# A helical minibinder against the co-chaperonin GroES

The starting design is an 86-residue helical minibinder that lays its second and third helices against GroES, a co-chaperonin, here from Peptoniphilaceae.

Target sequence: MNLKPLEDKLVIKKIEKEETTKSGIVLPSSAKEESNMAEVIAIGKGILDDEKKKDEIQVGDKIIFSKYAGSELEVEDEKFTIIKFSDILAVIK

Starting design: SNKKISLKELIREIEEAFRELEEIGKKDPEFKKAVKFAIKRSKERLKEILSGGYSEEETRKRIKQILEDAELVVKILEEIEKEEQQ

The predicted pose of the binder on its target:
Amino acid sequence: MNLKPLEDKLVIKKIEKEETTKSGIVLPSSAKEESNMAEVIAIGKGILDDEKKKDEIQVGDKIIFSKYAGSELEVEDEKFTIIKFSDILAVIK
Amino acid sequence: SNKKISLKELIREIEEAFRELEEIGKKDPEFKKAVKFAIKRSKERLKEILSGGYSEEETRKRIKQILEDAELVVKILEEIEKEEQQ
């Protein structure tokens, strides 16, 4: 799989948290707390060519991203999210 | 009252979130770079919104989103910090 996001976009994979009650009941998706953490899968050329941005983010980094951002896509039965570099709130290395 | 939060109050709350982020970075050097990035990003977004020519209502809405995002970063980093200390 070779995802090459255009311009200043990134492909990320959200890190999901399972939420259960103490009695082990799995909460429905509408009641789950959203995860805004993700792993960076691919980085757009506009970021890699930008002198100020290229050193701030690497494939494999964990990030916190804006809950108002992202377009979902599915490749080979895996779900990914496309965001802009500007949607990254924090990089955890 | 139940009136909208003023733009001035929203910015003040964002600045308070920045202070919380700075405290996290001081207490846990592991997060210092993440905190610096988060504050820099939020300031860049704020500057762009204020110079972007949006209506007053759209400006308020976008700035409120910055506040919510900053509070989310604080929440997540504090949660990680708590888990590491247990």

From binder helix 2, F37 rests against the target's E56 and the stretch from I88 to V91. Binder K40 forms a salt bridge with target E56, while binder R41 lies against target F85 and hydrogen-bonds to the backbone of I88. From helix 3, V73, I76, L77 and I80 cover a hydrophobic patch made of the target's M37, I64, L89 and I92.

All structures and effects on binding here are computed predictions, not measurements. Each round makes replacements in the binder and is compared with the reference, the best design up to that point.

## Around the target's C-terminal strand

Round 1 makes A38S, which is predicted to leave binding about the same. The alanine only grazes target L89 and A90, whereas the serine hydrogen-bonds to the backbone of L89. That bond may simply repay the cost of taking a hydroxyl out of water. The starting design remains the reference.

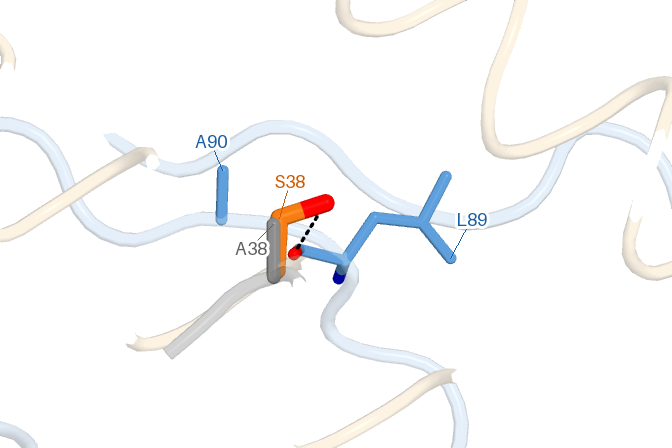
A38S beside target L89 and A90, with the old side chain in gray, the new one in orange and target residues in blue. Each close-up shows one of several predicted models, with close polar atoms joined by dashes; the text follows the consensus of the predictions, so the two can differ.

In round 2, L72Y/K75L is predicted to impair binding. The tyrosine keeps the leucine's contact with target N36 and also reaches K67, but binder position 75 gives up its salt bridge to target E33. Either the bulkier ring or the lost charge pair could be responsible, and both replacements are dropped.

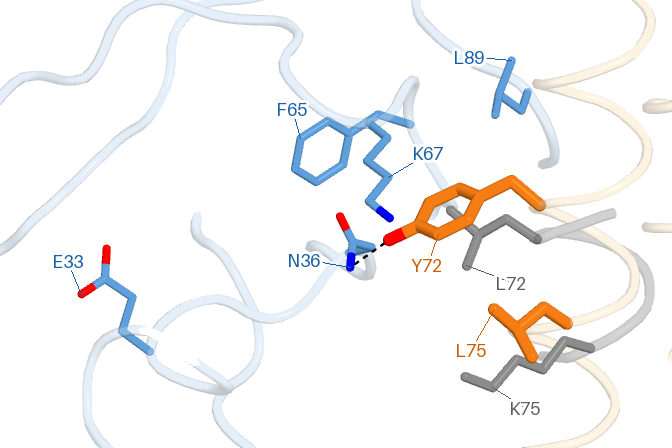
L72Y/K75L with target E33, N36 and K67.

Round 3 tries F37L/E68Q, and predicted binding weakens. Of the broad target surface under the phenylalanine, leucine reaches only V91. Binder position 68 has no lasting contact before or after, so the missing ring is the likelier cause. The reference is unchanged.

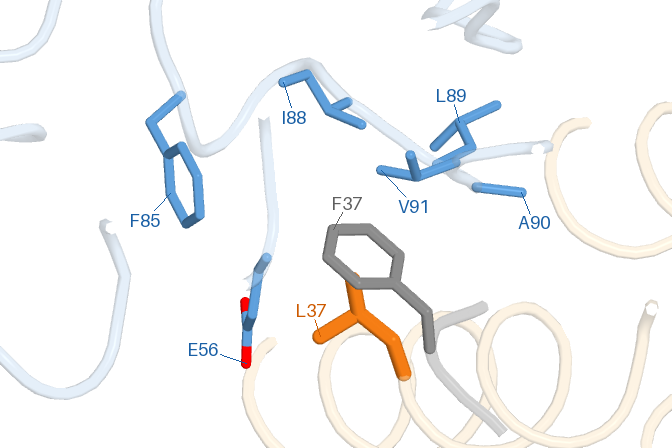
F37L with target E56, F85 and I88 to V91.

The pair in round 4, F37I/I76V, is also predicted to impair binding. Isoleucine at 37 retains only target E56, while valine at 76 still meets target M37 and I64. A new salt bridge from binder R41 to target E56 apparently cannot offset the lost hydrophobic cover, and neither replacement is kept.

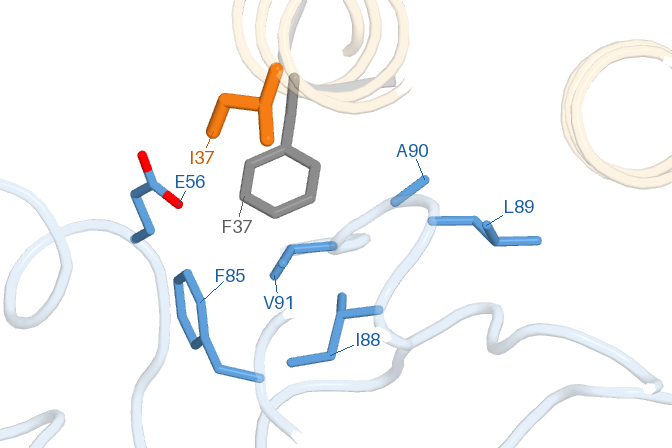
F37I with target E56, F85 and I88 to V91.

## Helix 3 and the interface rim

Round 5 combines E13L/K40R/Q65H and is predicted to improve binding. Arginine preserves the salt bridge to target E56, and histidine lies against target Y68, where glutamine had no steady partner. Binder position 13, on helix 1, stays out of the interface, and binder R41 loses its backbone hydrogen bond. The ring-to-ring contact is a plausible source of the gain, though no replacement is tested alone. This design becomes the reference.

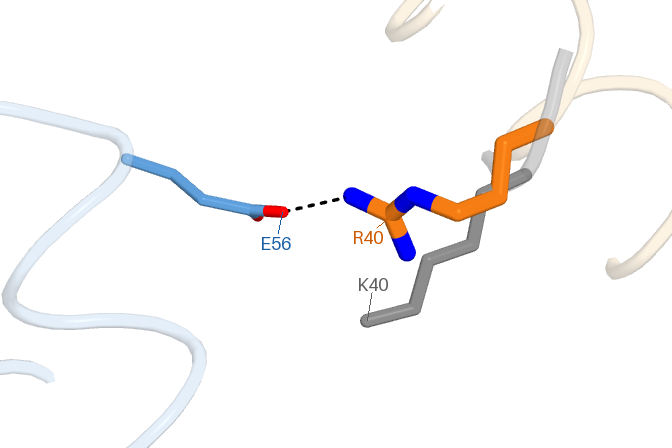
K40R beside target E56.

With L77F/E79M, round 6 brings no appreciable change in predicted binding. The phenylalanine touches target I64 as well as I92; the methionine stays against target P28 but loses the glutamate's hydrogen bond to S30. Binder E30 and F31 now meet target I25, and binder R41 regains its backbone bond. Gains and losses may cancel, and the reference stands.

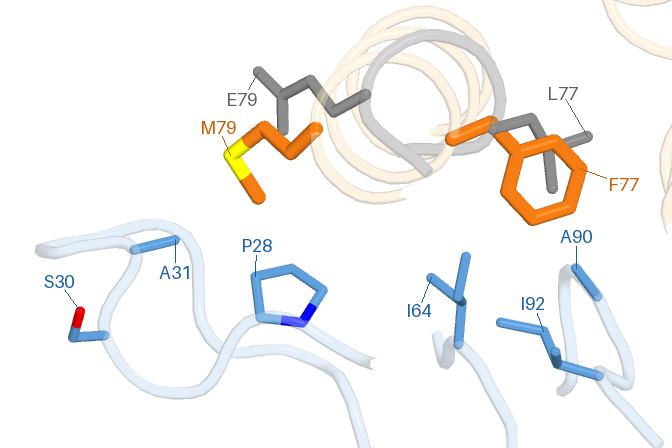
L77F/E79M with target P28, S30, I64 and I92.

Round 7 introduces I76M/L77P, which is predicted to impair binding severely. The binder shifts: residue 76 moves from target A31 and I64 to I92, the proline has no lasting contact, and binder V73 leaves target I64. Proline lacks the backbone NH that a helix needs, so distortion of helix 3 is a likely cause. New contacts, including a salt bridge from binder E83 to target K62, do not rescue the design, which is discarded.

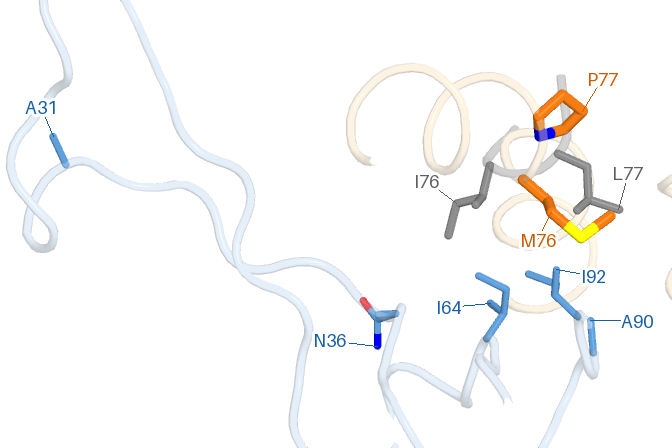
I76M/L77P with target A31, I64 and I92.

In round 8, R40K/H65Q/I76V lowers predicted binding. The restored lysine and glutamine only brush target E56 and Y68, and the shorter valine keeps target I64 but loses A31. Binder R41 gains hydrogen bonds to the target backbone at F85 and I88, yet looser contact at the replaced positions seems to count for more. The round 5 design is retained.

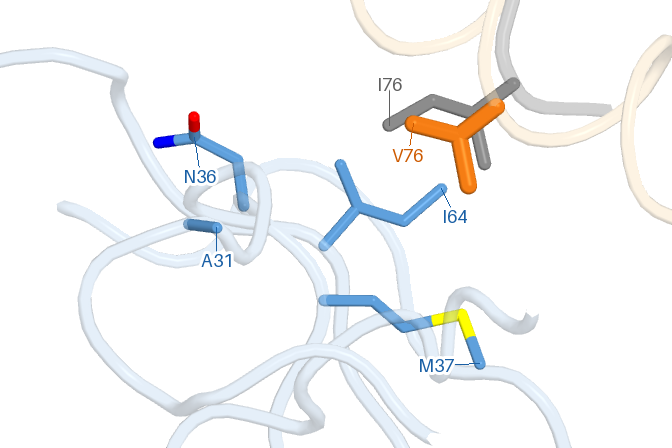
I76V with target A31, N36, M37 and I64.

Round 9 makes L72F alone, and the predicted loss of binding is large. The ring keeps target N36 and adds I64, while binder L77 comes away from target I92. Together with the tyrosine of round 2, this suggests that an aromatic ring here disturbs the seating of helix 3. Leucine stays.

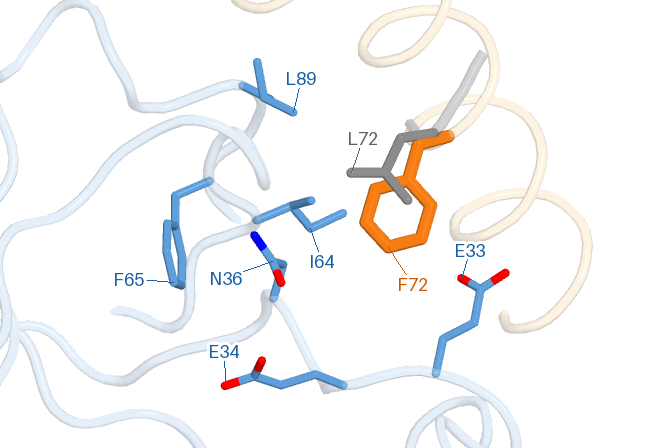
L72F with nearby target residues, including N36, I64 and L89.

## Near the target's short helix and I25

R41M, in round 10, is predicted to improve binding. In the reference the arginine lies against target S86; methionine meets both S86 and F85, its flexible nonpolar chain suiting the aromatic neighbor. Binder R45 now hydrogen-bonds to the target backbone at S86 and I88, and binder D69 to that of K67. As the only replacement, R41M accounts for the gain, perhaps partly through these indirect effects, and it enters the reference.

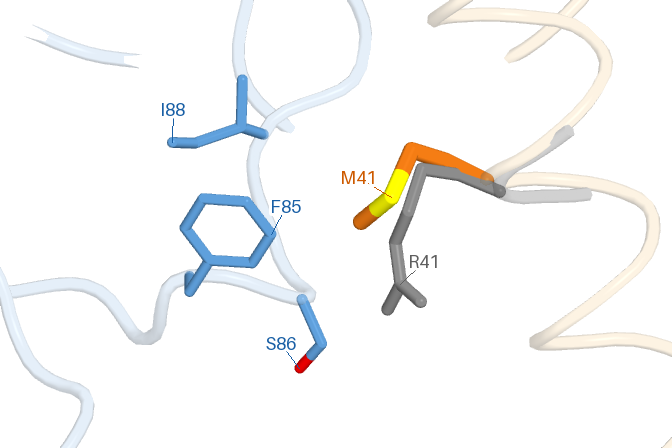
R41M with target F85, S86 and I88.

Round 11 tests F37Q/E83D, and binding is predicted to suffer. The polar glutamine only skims target E56 and V91, and the aspartate loses the glutamate's faint contact with target I25. Binder M41 and R45 also lose their hold on target S86, although binder I76 gains target N36. As in rounds 3 and 4, removing the ring probably costs the most, and the pair is dropped.

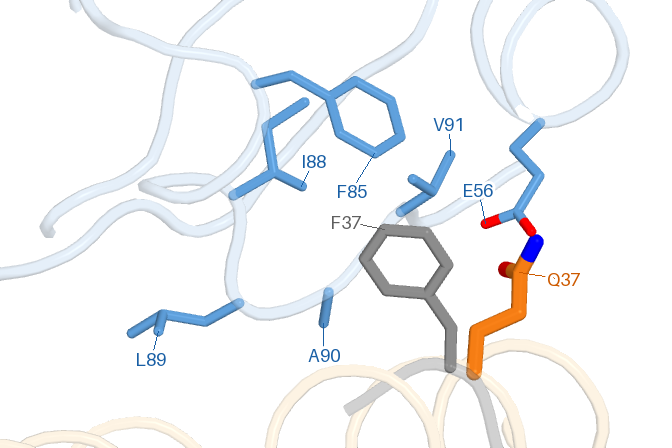
F37Q with target E56, F85 and I88 to V91.

For round 12 the replacements are F31L/E84L, which are predicted to improve binding. Neither original residue has a steady target contact. L84 now settles against target I25, which L31 touches lightly, and binder E79 and I80 gain target P28; binder R45 loses its bond to target I88. Covering this hydrophobic stretch plausibly explains the gain, though the two leucines are not tested separately. Both are carried into the new reference.

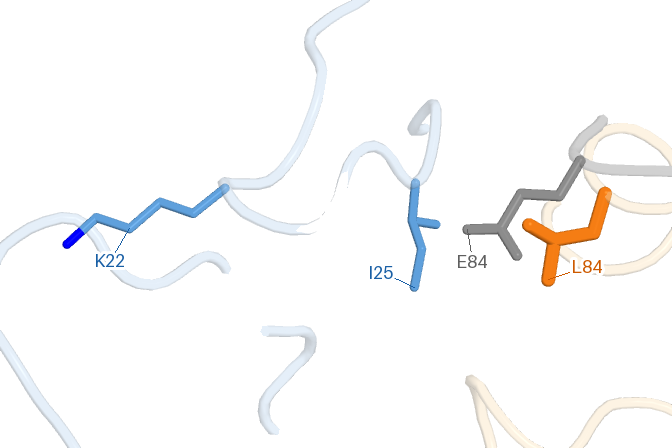
E84L with target K22 and I25.

## The central interface and positions behind it

Round 13 applies A38S/I63M, with essentially no effect on predicted binding. Serine again turns a glancing contact into a hydrogen bond with the backbone of target L89, and binder position 63 has no steady target contact as either residue. As in round 1, the added bond brings no evident benefit, so the reference stands.

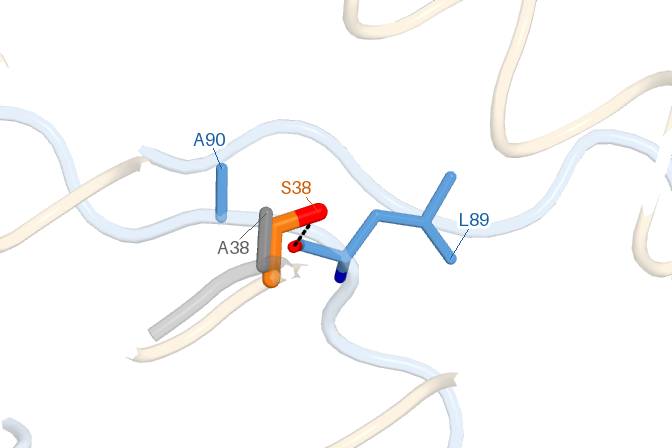
A38S with target L89 and A90.

In round 14, F18N is predicted to leave binding much as it was. This helix 1 position makes no lasting contact with the target before or after, which probably explains why so different a side chain matters little to the interface. It is not adopted.

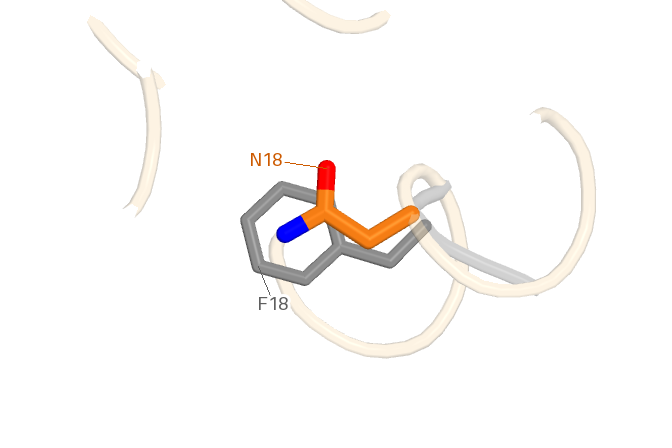
F18N, with no target residue close enough to be drawn.

Round 15 makes V73F, a replacement predicted to impair binding. Valine fits against target I64 and L89, whereas phenylalanine meets A90 and the binder shifts. Binder L72 loses target N36, and binder I76 loses target M37 and I64. Binder R45 and E48 find new contacts with target S86, but E48 also approaches the like charge of target D8. The ring seems too large for the site, and valine is kept.

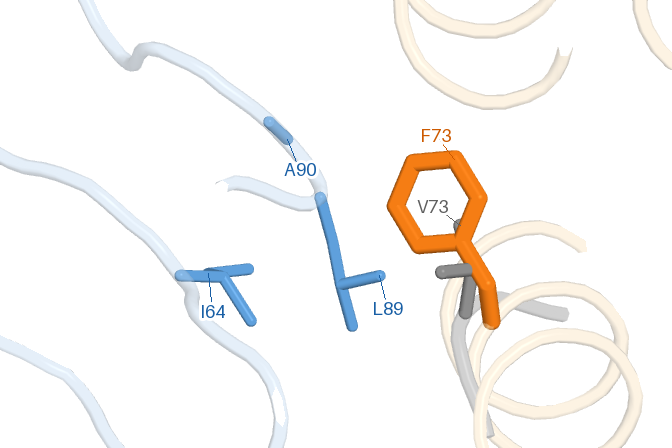
V73F with target I64, L89 and A90.

Round 16 combines F37L/L77D/L84I and is predicted to impair binding greatly. The binder can no longer be placed reliably, so its new contacts cannot be read. Plausible causes include losing the broad cover of F37 and putting a charge where L77 grazed target I64 and I92. The branched isoleucine might also fit target I25 less well. The design is set aside.

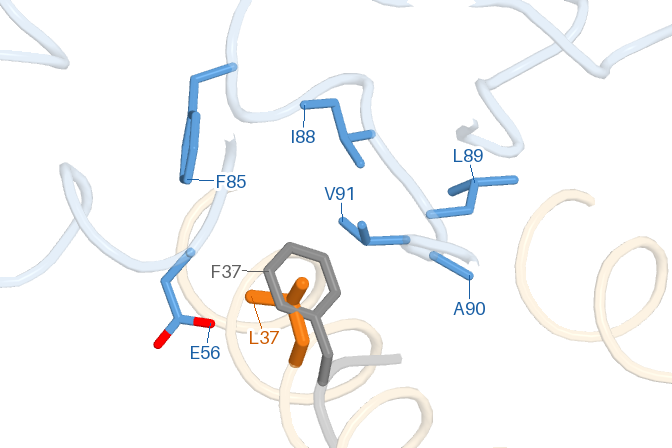
F37L with target E56, F85 and I88 to V91.

## The resulting interface

The best design is that of round 12, carrying E13L/F31L/K40R/R41M/Q65H/E84L. It is predicted to bind far better than the starting design, with a confidently modelled interface.

Final design: SNKKISLKELIRLIEEAFRELEEIGKKDPELKKAVKFAIRMSKERLKEILSGGYSEEETRKRIKHILEDAELVVKILEEIEKELQQ

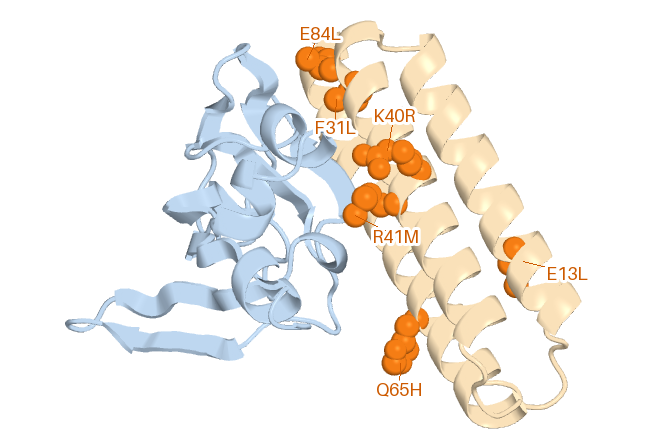
The final complex, with the target in pale blue, the binder in pale orange and side chains that differ from the start as orange spheres.

## What this target wants from a binder

The predictions favor a broad aromatic side chain at binder position 37, covering target F85 and I88 to V91. Every design with leucine, isoleucine or glutamine there fares worse, though each carries other replacements. Nearby, they favor methionine at 41 against target F85 and S86, and the best design pairs R40 with target E56.

On helix 3, they favor aliphatic residues of matching size: L72 against target N36, V73 against I64 and L89, and I76 against M37 and I64. At the edges, the favored design sets H65 against target Y68, I80 against L27 and P28, and L84 against I25. Hydrogen bonds from binder R45, E68 and D69 to target S86 and the loop from S66 to Y68 border this core.

The predictions argue against aromatic rings at binder positions 72 and 73 and, less directly, against proline or a negative charge at 77. An extra contact or hydrogen bond is not enough by itself: the favored designs extend the interface while leaving its hydrophobic core seated.